Researcher: The target is the putative universal stress protein YxiE from Nitrosotenuis.

Target sequence: MWQTGMFKDILVPYDNSPPSQNALKIASDIARSNNATVHLLYVIQEVMLPNYFGRTQLNKTMKEYEKEIYNDLKAQALNLLQEQKQKNEKLGIPTKIGTSYGNTSKQILESIKKNKIDLVVIGTTSRKGLSKIRALGSVARKVSEESPCPVLLVH

Starting minibinder: MEVELRIFRKRYRNGGRGLALELPDGSIVSMYLDPDGEPVSSDEVTVEEVPEEELDEEERRAFEMLLAIFPEAQPELFEEYLREVRRRR

Predicted starting complex, target first:
């Protein structure tokens, strides 16, 4: 028997792509029905930072440059998430925002545990039926396979 | 018109299990079923479609939990699904 209010904390990995925008819309509707909090997470991946070759002296300079790039990416992510948070809160949907750095699926799975998430909503671009599970992108597949709470994959 | 809910059993290399439902619009709800609650590496996961009547007790509890997401995510499709289930009975 299913009961209303089952979900209290819903995680939405968000990067402003059309799939993640759709995932946020769906998660927000669920959150309103359940009086739940939406958690928006932007994962900054290592590949978003430039790769450089160089000597040891350049390695120090490259680390300072990477830090500047990282800070800029983080600021952009937070501005993006803040905009979505404000929209949701005008609709009465409590929304928390956060960023993390590293491998995307690992960061999502760590956020599930840290924030006691009980539903994850991830946008996908696949539209094929049975083969959709087998054809999922690596992030969606790994999260859906390893998450201890339900994962809803939407398109 | 047929509105189908498809059920998939997942088996992990370490003996763990998962369950996934494909909703009529192609959306998927999925979770890992290990009773100890620890996440596992998904290096090798096999997926097989199974009928509802073949689910064991643990899988049935997961099925009901995952099914509860359907009306929240897609209420109009859920109403159509209910009408189709009633027609078969």
């Amino acid at each position: 028997m299913w009961q209303t209010g089952m979900f209290k904390d819903i995680l939405v990995p968000y990067d402003n792509s059309p799939p993640s925008q759709n995932a946020l819309k769906i998660a927000s509707d669920i959150a309103r029905s359940n009086n739940a909090t939406v958690h928006l997470l932007y994962v900054i991946q290592e590949v978003m930072l430039p790769n450089y070759f160089g000597r040891t002296q350049l390695n120090k300079t490259m680390k300072e440059y990477e830090k500047e790039i990282y800070n800029d990416l983080k600021a952009q992510a937070l501005n993006l998430l803040q905009e979505q948070k404000q929209k949701n809160e005008k609709l009465g949907i409590p929304t928390k925002i956060g960023t993390s750095y590293g491998n995307t699926s690992k960061q999502i799975l760590e956020s599930i545990k840290k924030n006691k998430i009980d539903l994850v909503v991830i946008g996908t671009t696949s539209r094929k039926g049975l083969s959709k599970i087998r054809a999922l992108g690596s992030v969606a597949r790994k999260v859906s396979e390893e998450s201890p709470c339900p994962v809803l994959l939407v398109h | 018109m047929e509105v189908e809910l498809r059920i998939f059993r997942k088996r992990y290399r370490n003996g763990g299990r998962g369950l996934a439902l494909e909703l009529p619009d192609g959306s998927i709800v999925s979770m890992y079923l290990d009773p100890d609650g620890e996440p596992v590496s998904s290096d090798e996961v096999t997926v097989e479609e199974v009928p509802e009547e073949e689910l064991d007790e643990e899988e049935r509890r997961a099925f009901e939990m995952l099914l509860a997401i359907f009306p929240e995510a897609q209420p109009e499709l859920f109403e159509e699904y209910l009408r189709e289930v009633r027609r078969r009975r």

Modeller: Every structure and binding outcome here is computed rather than measured.

Researcher: Imagine a mutant with S41Y, S42H, M65W and A68I. How does its affinity compare with the start?

Modeller: Predicted affinity is much lower. In a binder loop, Y41 settles against target E146, but H42 loses serine's hydrogen bonds to target E145 and E146. In the first helix, W65 adds target F7, while I68 trades target W2 for M6. The lost hydrogen bonds may outweigh the added packing.

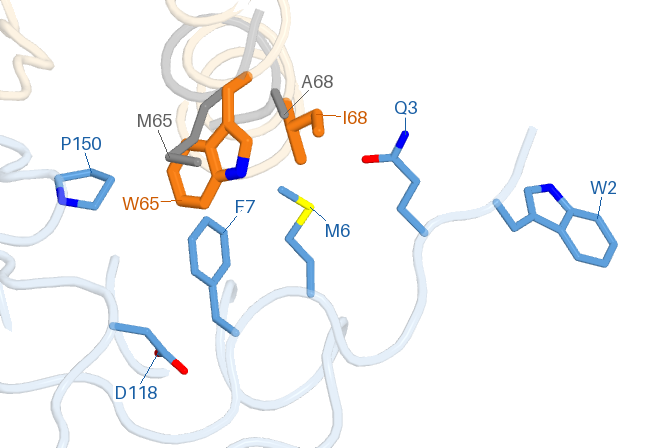
M65W and A68I near target W2, M6 and F7, with old side chains gray, new ones orange and target residues blue. In every panel, a dashed line is a polar contact in that particular model; the text follows the consensus of the predictions, so the two can differ.

Researcher: Do Y12N, S27D, I69L and A73V favour binding?

Modeller: They strongly disfavour it in the prediction, and the binder sits differently. N12 loses tyrosine's packing and hydrogen bond with target E145. D27 pairs with target K25, L69 exchanges target P150 for I30, and V73 has no steady contact. No single swap can be blamed.

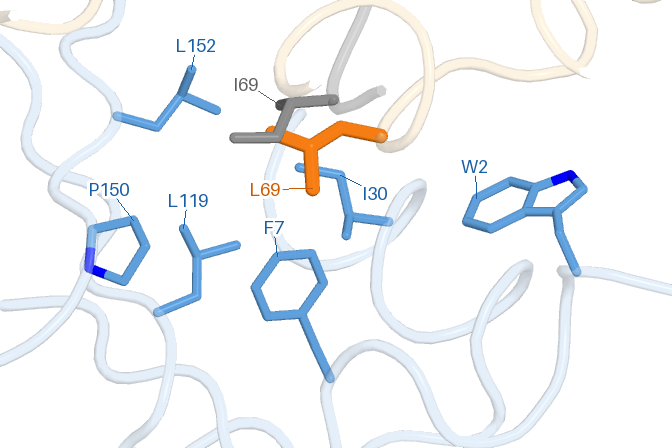
I69L among target F7, I30, P150 and L152.

Researcher: Are D25Q and S41A tolerated without loss of affinity?

Modeller: No, predicted affinity falls. Binder loop residue 25 loses its backbone hydrogen bond to target H155. A41 stays peripheral, but neighbouring S42 loses contacts with target E145 and E146, suggesting a subtle loop shift.

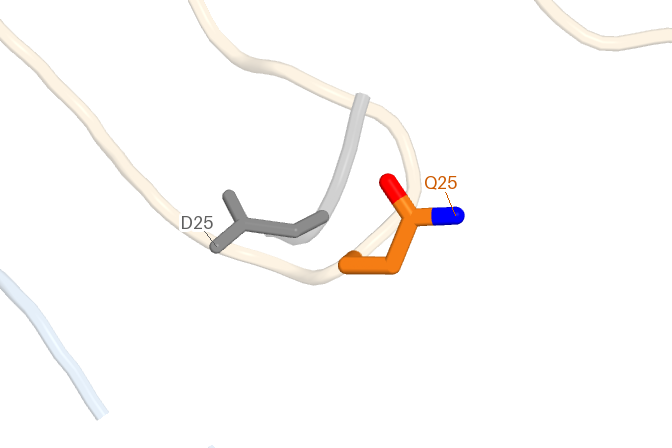
D25Q, with no target residue close enough to draw.

Researcher: Predict the consequence of F8I and M31Q for target engagement.

Modeller: Stronger engagement is predicted, making this the best design so far. On the binder's first strand, I8 keeps target L130 and adds I133. On the third, methionine packed against target P150; Q31 also reaches C149 and P148, whose backbone its amide hydrogen-bonds. Either swap could be responsible.

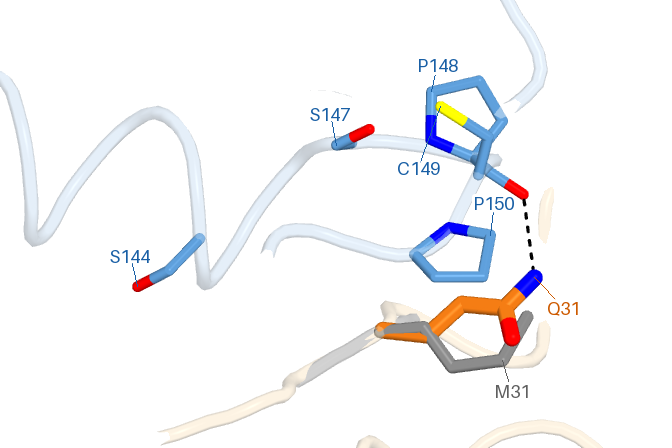
M31Q beside target P148, C149 and P150.

Researcher: Claim: adding I28V and V29I makes a better binder. Agree?

Modeller: Disagree; it is predicted to bind far worse. Both lie on the third strand, which pairs with the target's sheet. The shorter V28 keeps its backbone bond to target L153 but loses I133. I29 gains target L152 while binder I69 loses it, perhaps through crowding.

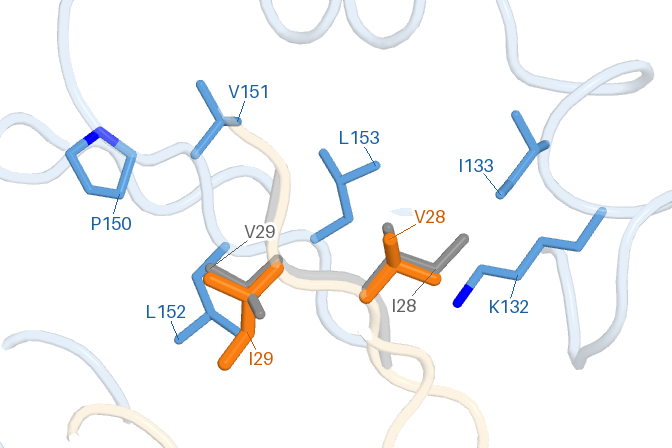
I28V and V29I near target I133, L152 and L153.

Researcher: Would a mutant with V29L and F78I lose grip?

Modeller: Yes, its predicted grip loosens greatly, and no reliable bound arrangement emerges. Binder V29 lay lightly against the target's sheet, and F78, in the second helix, against target W2. Leucine may fit poorly, or the aromatic ring may be missed.

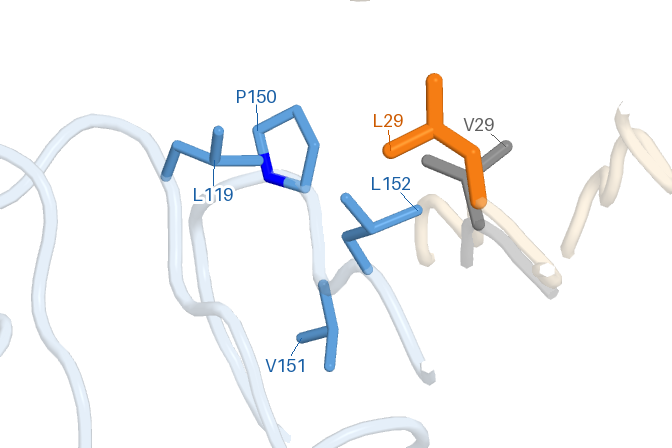
V29L near target P150, V151 and L152.

Researcher: How does affinity compare with Y12L, S30K, V40T and A68G?

Modeller: It is predicted to be much lower, with no dependable placement. Previously, binder Y12 and S30 hydrogen-bonded the backbone of target E145 and S144, while V40 and A68 touched target E146 and M6. Losing both hydroxyls could matter, and glycine tends to destabilise helices.

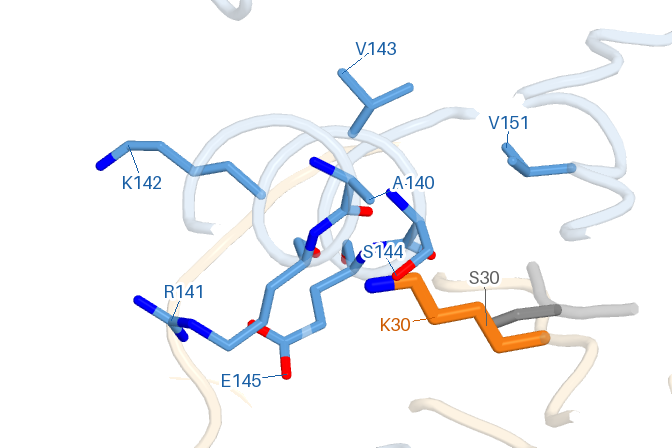
S30K overlaid on the earlier design's pose, near target S144, E145 and V151.

Researcher: Do S42V and L66M favour binding or disfavour it?

Modeller: The prediction disfavours them. Binder V42 still packs against target E145 and E146, but lacks the hydroxyl that bonded to E146. In the helix, M66 gives up leucine's contact with target P150. A new salt bridge from binder E38 to target K113 apparently cannot compensate.

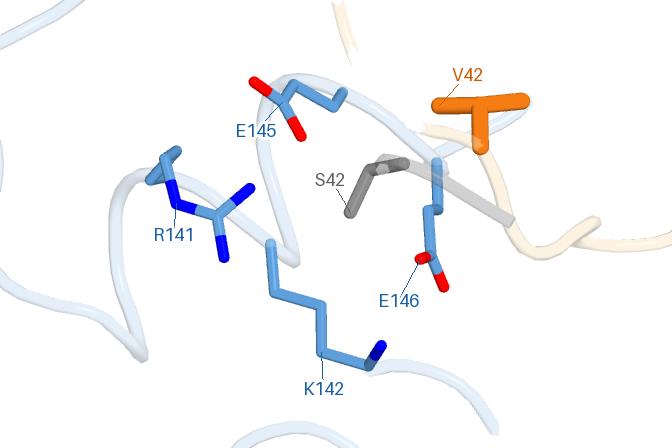
S42V beside target R141, E145 and E146.

Researcher: Are V40P and P71Y tolerated?

Modeller: Yes, and predicted affinity improves, so this becomes the best design so far. Binder P71 had no steady contact, whereas Y71 rests against target W2, a natural partner for an aromatic ring. Removing proline may also steady the helix. P40 only grazes target E146 and binder Q31 loses its hydrogen bond, but binder I28 gains target L136.

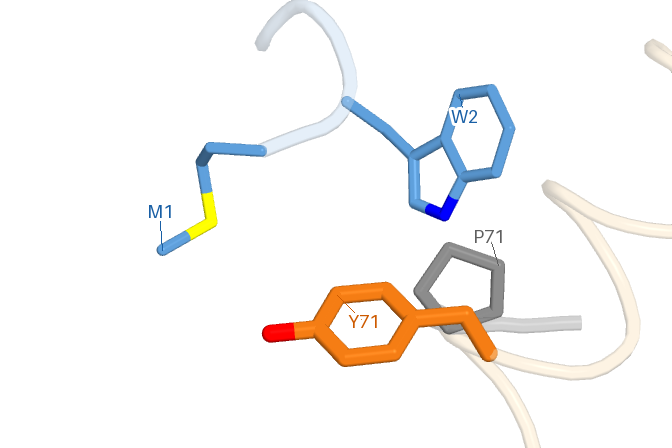
P71Y beside target M1 and W2.

Researcher: What do I28V, P39R, A68M and A73L do to engagement?

Modeller: They are expected to weaken it greatly. Binder V28 loses target L136. R39 abandons target S147 and P148 and brings positive charge near target K113, whose salt bridge with binder E38 disappears. M68 keeps alanine's partners, and L73 adds target L152. Repulsion and thinner packing are plausible causes.

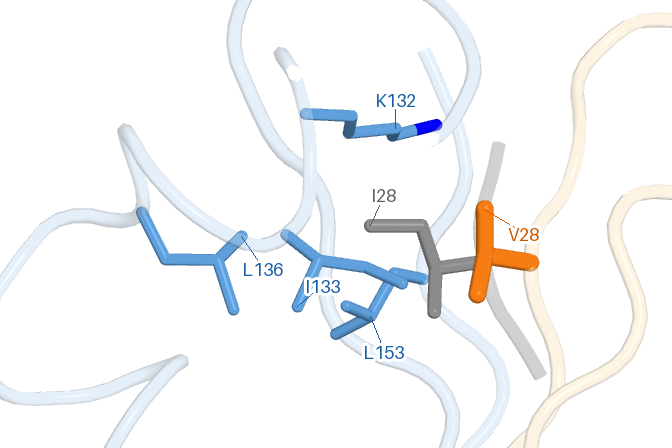
I28V among target K132, I133, L136 and L153.

Researcher: Claim: E22Q, P40N, E64D and I69Y improve binding. Agree?

Modeller: Disagree; predicted binding is far worse, without a trustworthy pose. Binder E22 bonded to the target's S131–I133 loop, while P40 and E64 were marginal. I69 nestled among target F7, L119, P150 and L152, a hydrophobic patch where tyrosine may be too bulky.

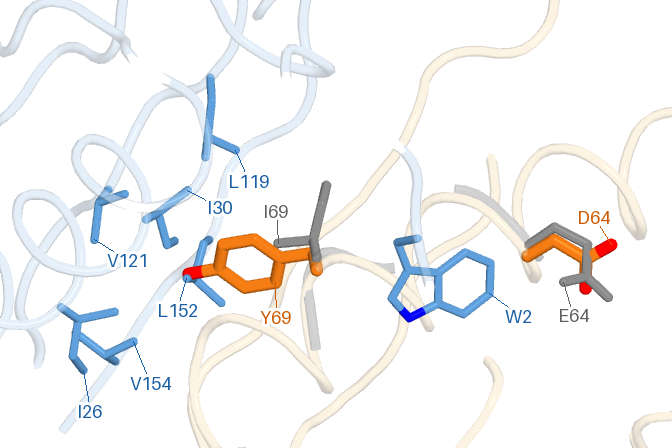
I69Y and E64D overlaid on the earlier design's pose, near target W2, L119 and L152.

Researcher: Would A20W with A73V loosen the grip?

Modeller: Yes, sharply, in the prediction. V73 remains marginal. On the binder's second strand, W20 reaches target I133, L136, S144 and L153, where alanine just brushed I133. However, binder E22 and I28 both lose I133, so the large ring may displace existing packing.

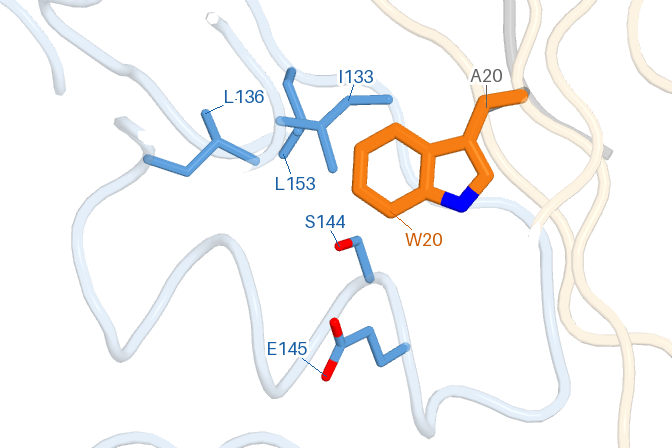
A20W among target I133, L136, S144 and L153.

Researcher: How does a mutant with E22Q and E72Q compare?

Modeller: Its predicted affinity is roughly unchanged, and it is not carried forward. Binder Q22 keeps target S131 but loses K132 and I133. In the helix, Q72 loses target I30 but still hydrogen-bonds N34. Neither negative charge seems essential.

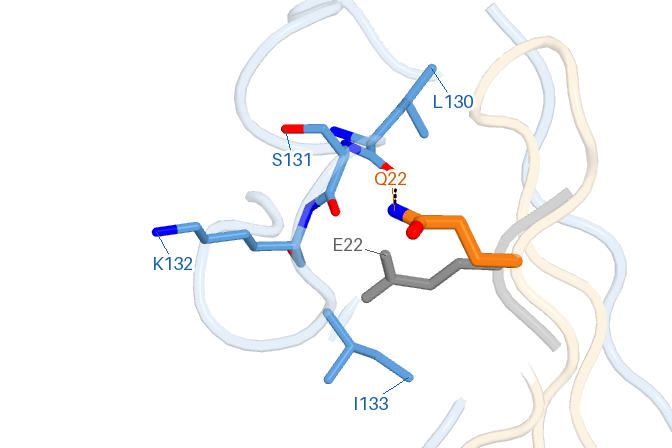
E22Q beside target S131, K132 and I133.

Researcher: Do S42L and M65R favour binding?

Modeller: They disfavour predicted binding. Binder L42 loses the backbone hydrogen bond to target E146. R65 keeps target M6 but loses F7, and its charge may suit that hydrophobic surface poorly.

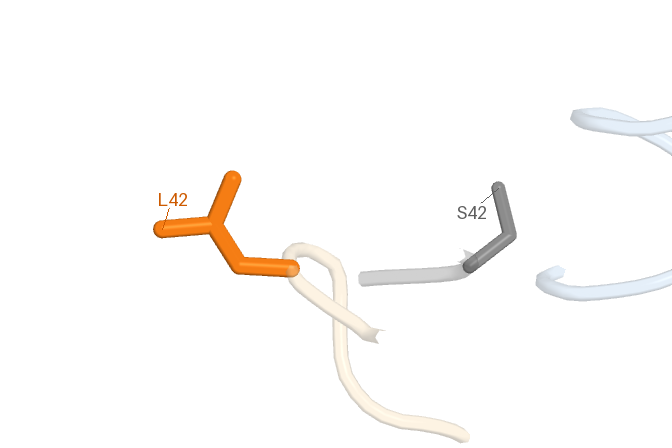
S42L with the old binder overlaid on the new pose and no target residue close enough to draw.

Researcher: Are S41L, M65L, I69N and Y71K tolerated?

Modeller: No, predicted affinity drops steeply and the binder docks differently. L41 has no steady contact, K71 loses target W2, and L65 and N69 move to the region around target M62. A polar residue at 69 and the missing ring at 71 plausibly undo the helix's anchorage.

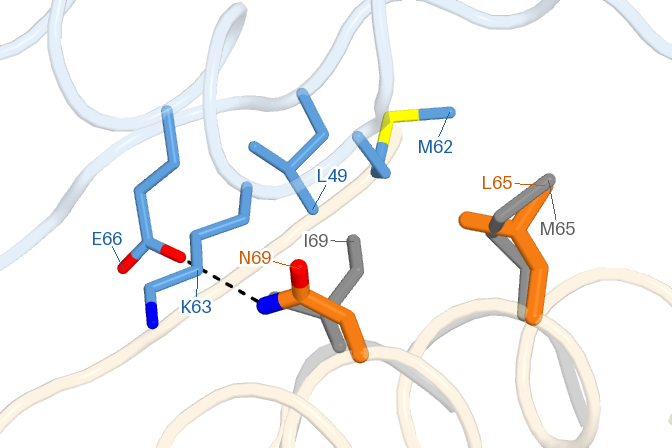
I69N and M65L near target L49, M62 and E66, with the old binder overlaid on the new pose.

Researcher: Predict the effect of V45F, V47L, E72D and F78N.

Modeller: Much weaker engagement is expected, with no credible pose. All four binder positions had target partners: V45 had E145, V47 had R134, E72 had I30 and N34, and F78 had W2. Aspartate may be too short and asparagine a poor substitute for a ring, but the cause is unresolved.

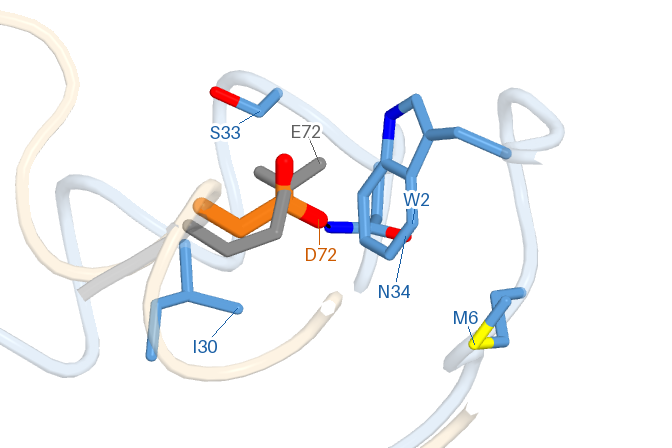
E72D near target I30, S33 and N34.

Researcher: Claim: I8F, M65N, A68N and E72Q make a better binder. Agree?

Modeller: Agree; it is predicted to bind better and becomes the best design so far. The restored F8 touches target I133, as isoleucine did, and N65 largely withdraws from target M6 and F7. N68 and Q72 keep their predecessors' contacts, and both add hydrogen bonds to the backbone of target Q3. These amides may secure the target's N-terminal segment, though no swap is isolated.

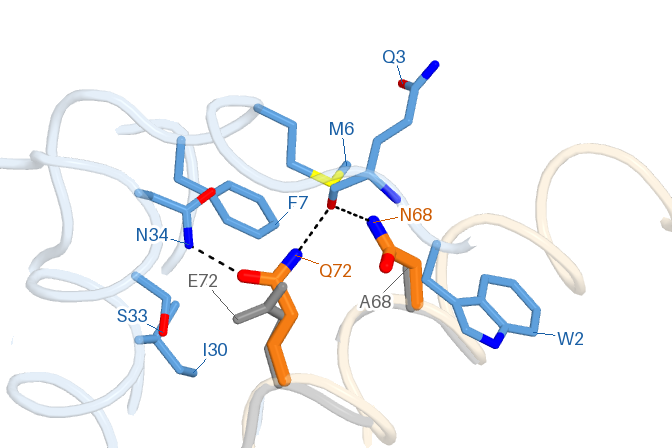
E72Q and A68N near target W2, Q3, M6 and N34.

Researcher: Would R6K and E22V cost any grip?

Modeller: No, predicted grip stays about the same, and the swaps are not kept. Binder residue 6 has no steady contact either way. V22 loses target S131 and K132 and only grazes I133, suggesting those contacts contribute little.

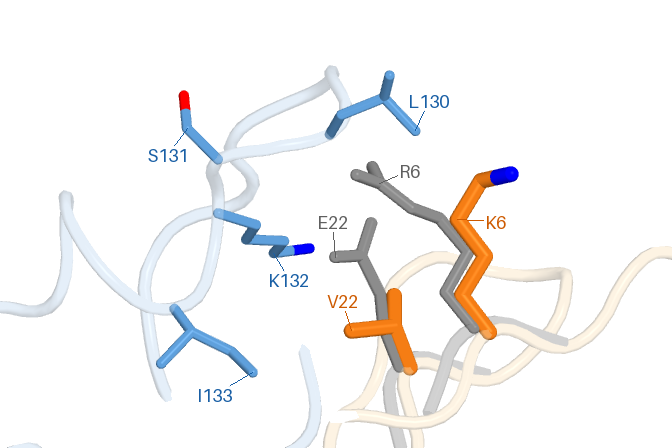
E22V and R6K, with target L130 through I133.

Researcher: Which design is best overall?

Modeller: The one carrying M31Q, V40P, M65N, A68N, P71Y and E72Q, with F8 restored. It is predicted to bind far better than the start, with a confidently modelled interface.

Final sequence: MEVELRIFRKRYRNGGRGLALELPDGSIVSQYLDPDGEPPSSDEVTVEEVPEEELDEEERRAFENLLNIFYQAQPELFEEYLREVRRRR

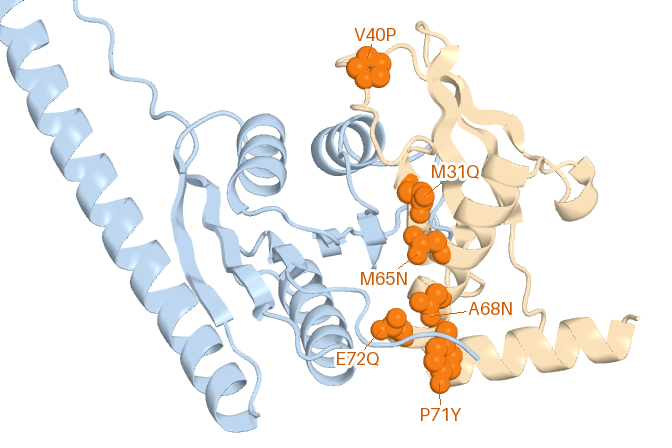
The final complex, with the target pale blue, the binder pale orange and side chains differing from the start as orange spheres.

Researcher: What does this target want from a binder?

Modeller: The predictions favour a binder strand that pairs with target V151 and L153, with I28 against target I133 and L136, followed by compact V29 and S30. On the helix, they favour I69 in the hydrophobic patch around target F7 and P150, and amides at 68 and 72 bonding to target Q3 and N34. Binder aromatics at 71 and 78 meet target W2, Y12 holds target E145, and acidic E38 complements target K113. Position 22 is forgiving.

Most swaps came in groups, so the cautions are inferences: avoid shortening binder I28, replacing I69 or S42, adding bulk at 20, 29 or 73, or placing positive charge near target K113.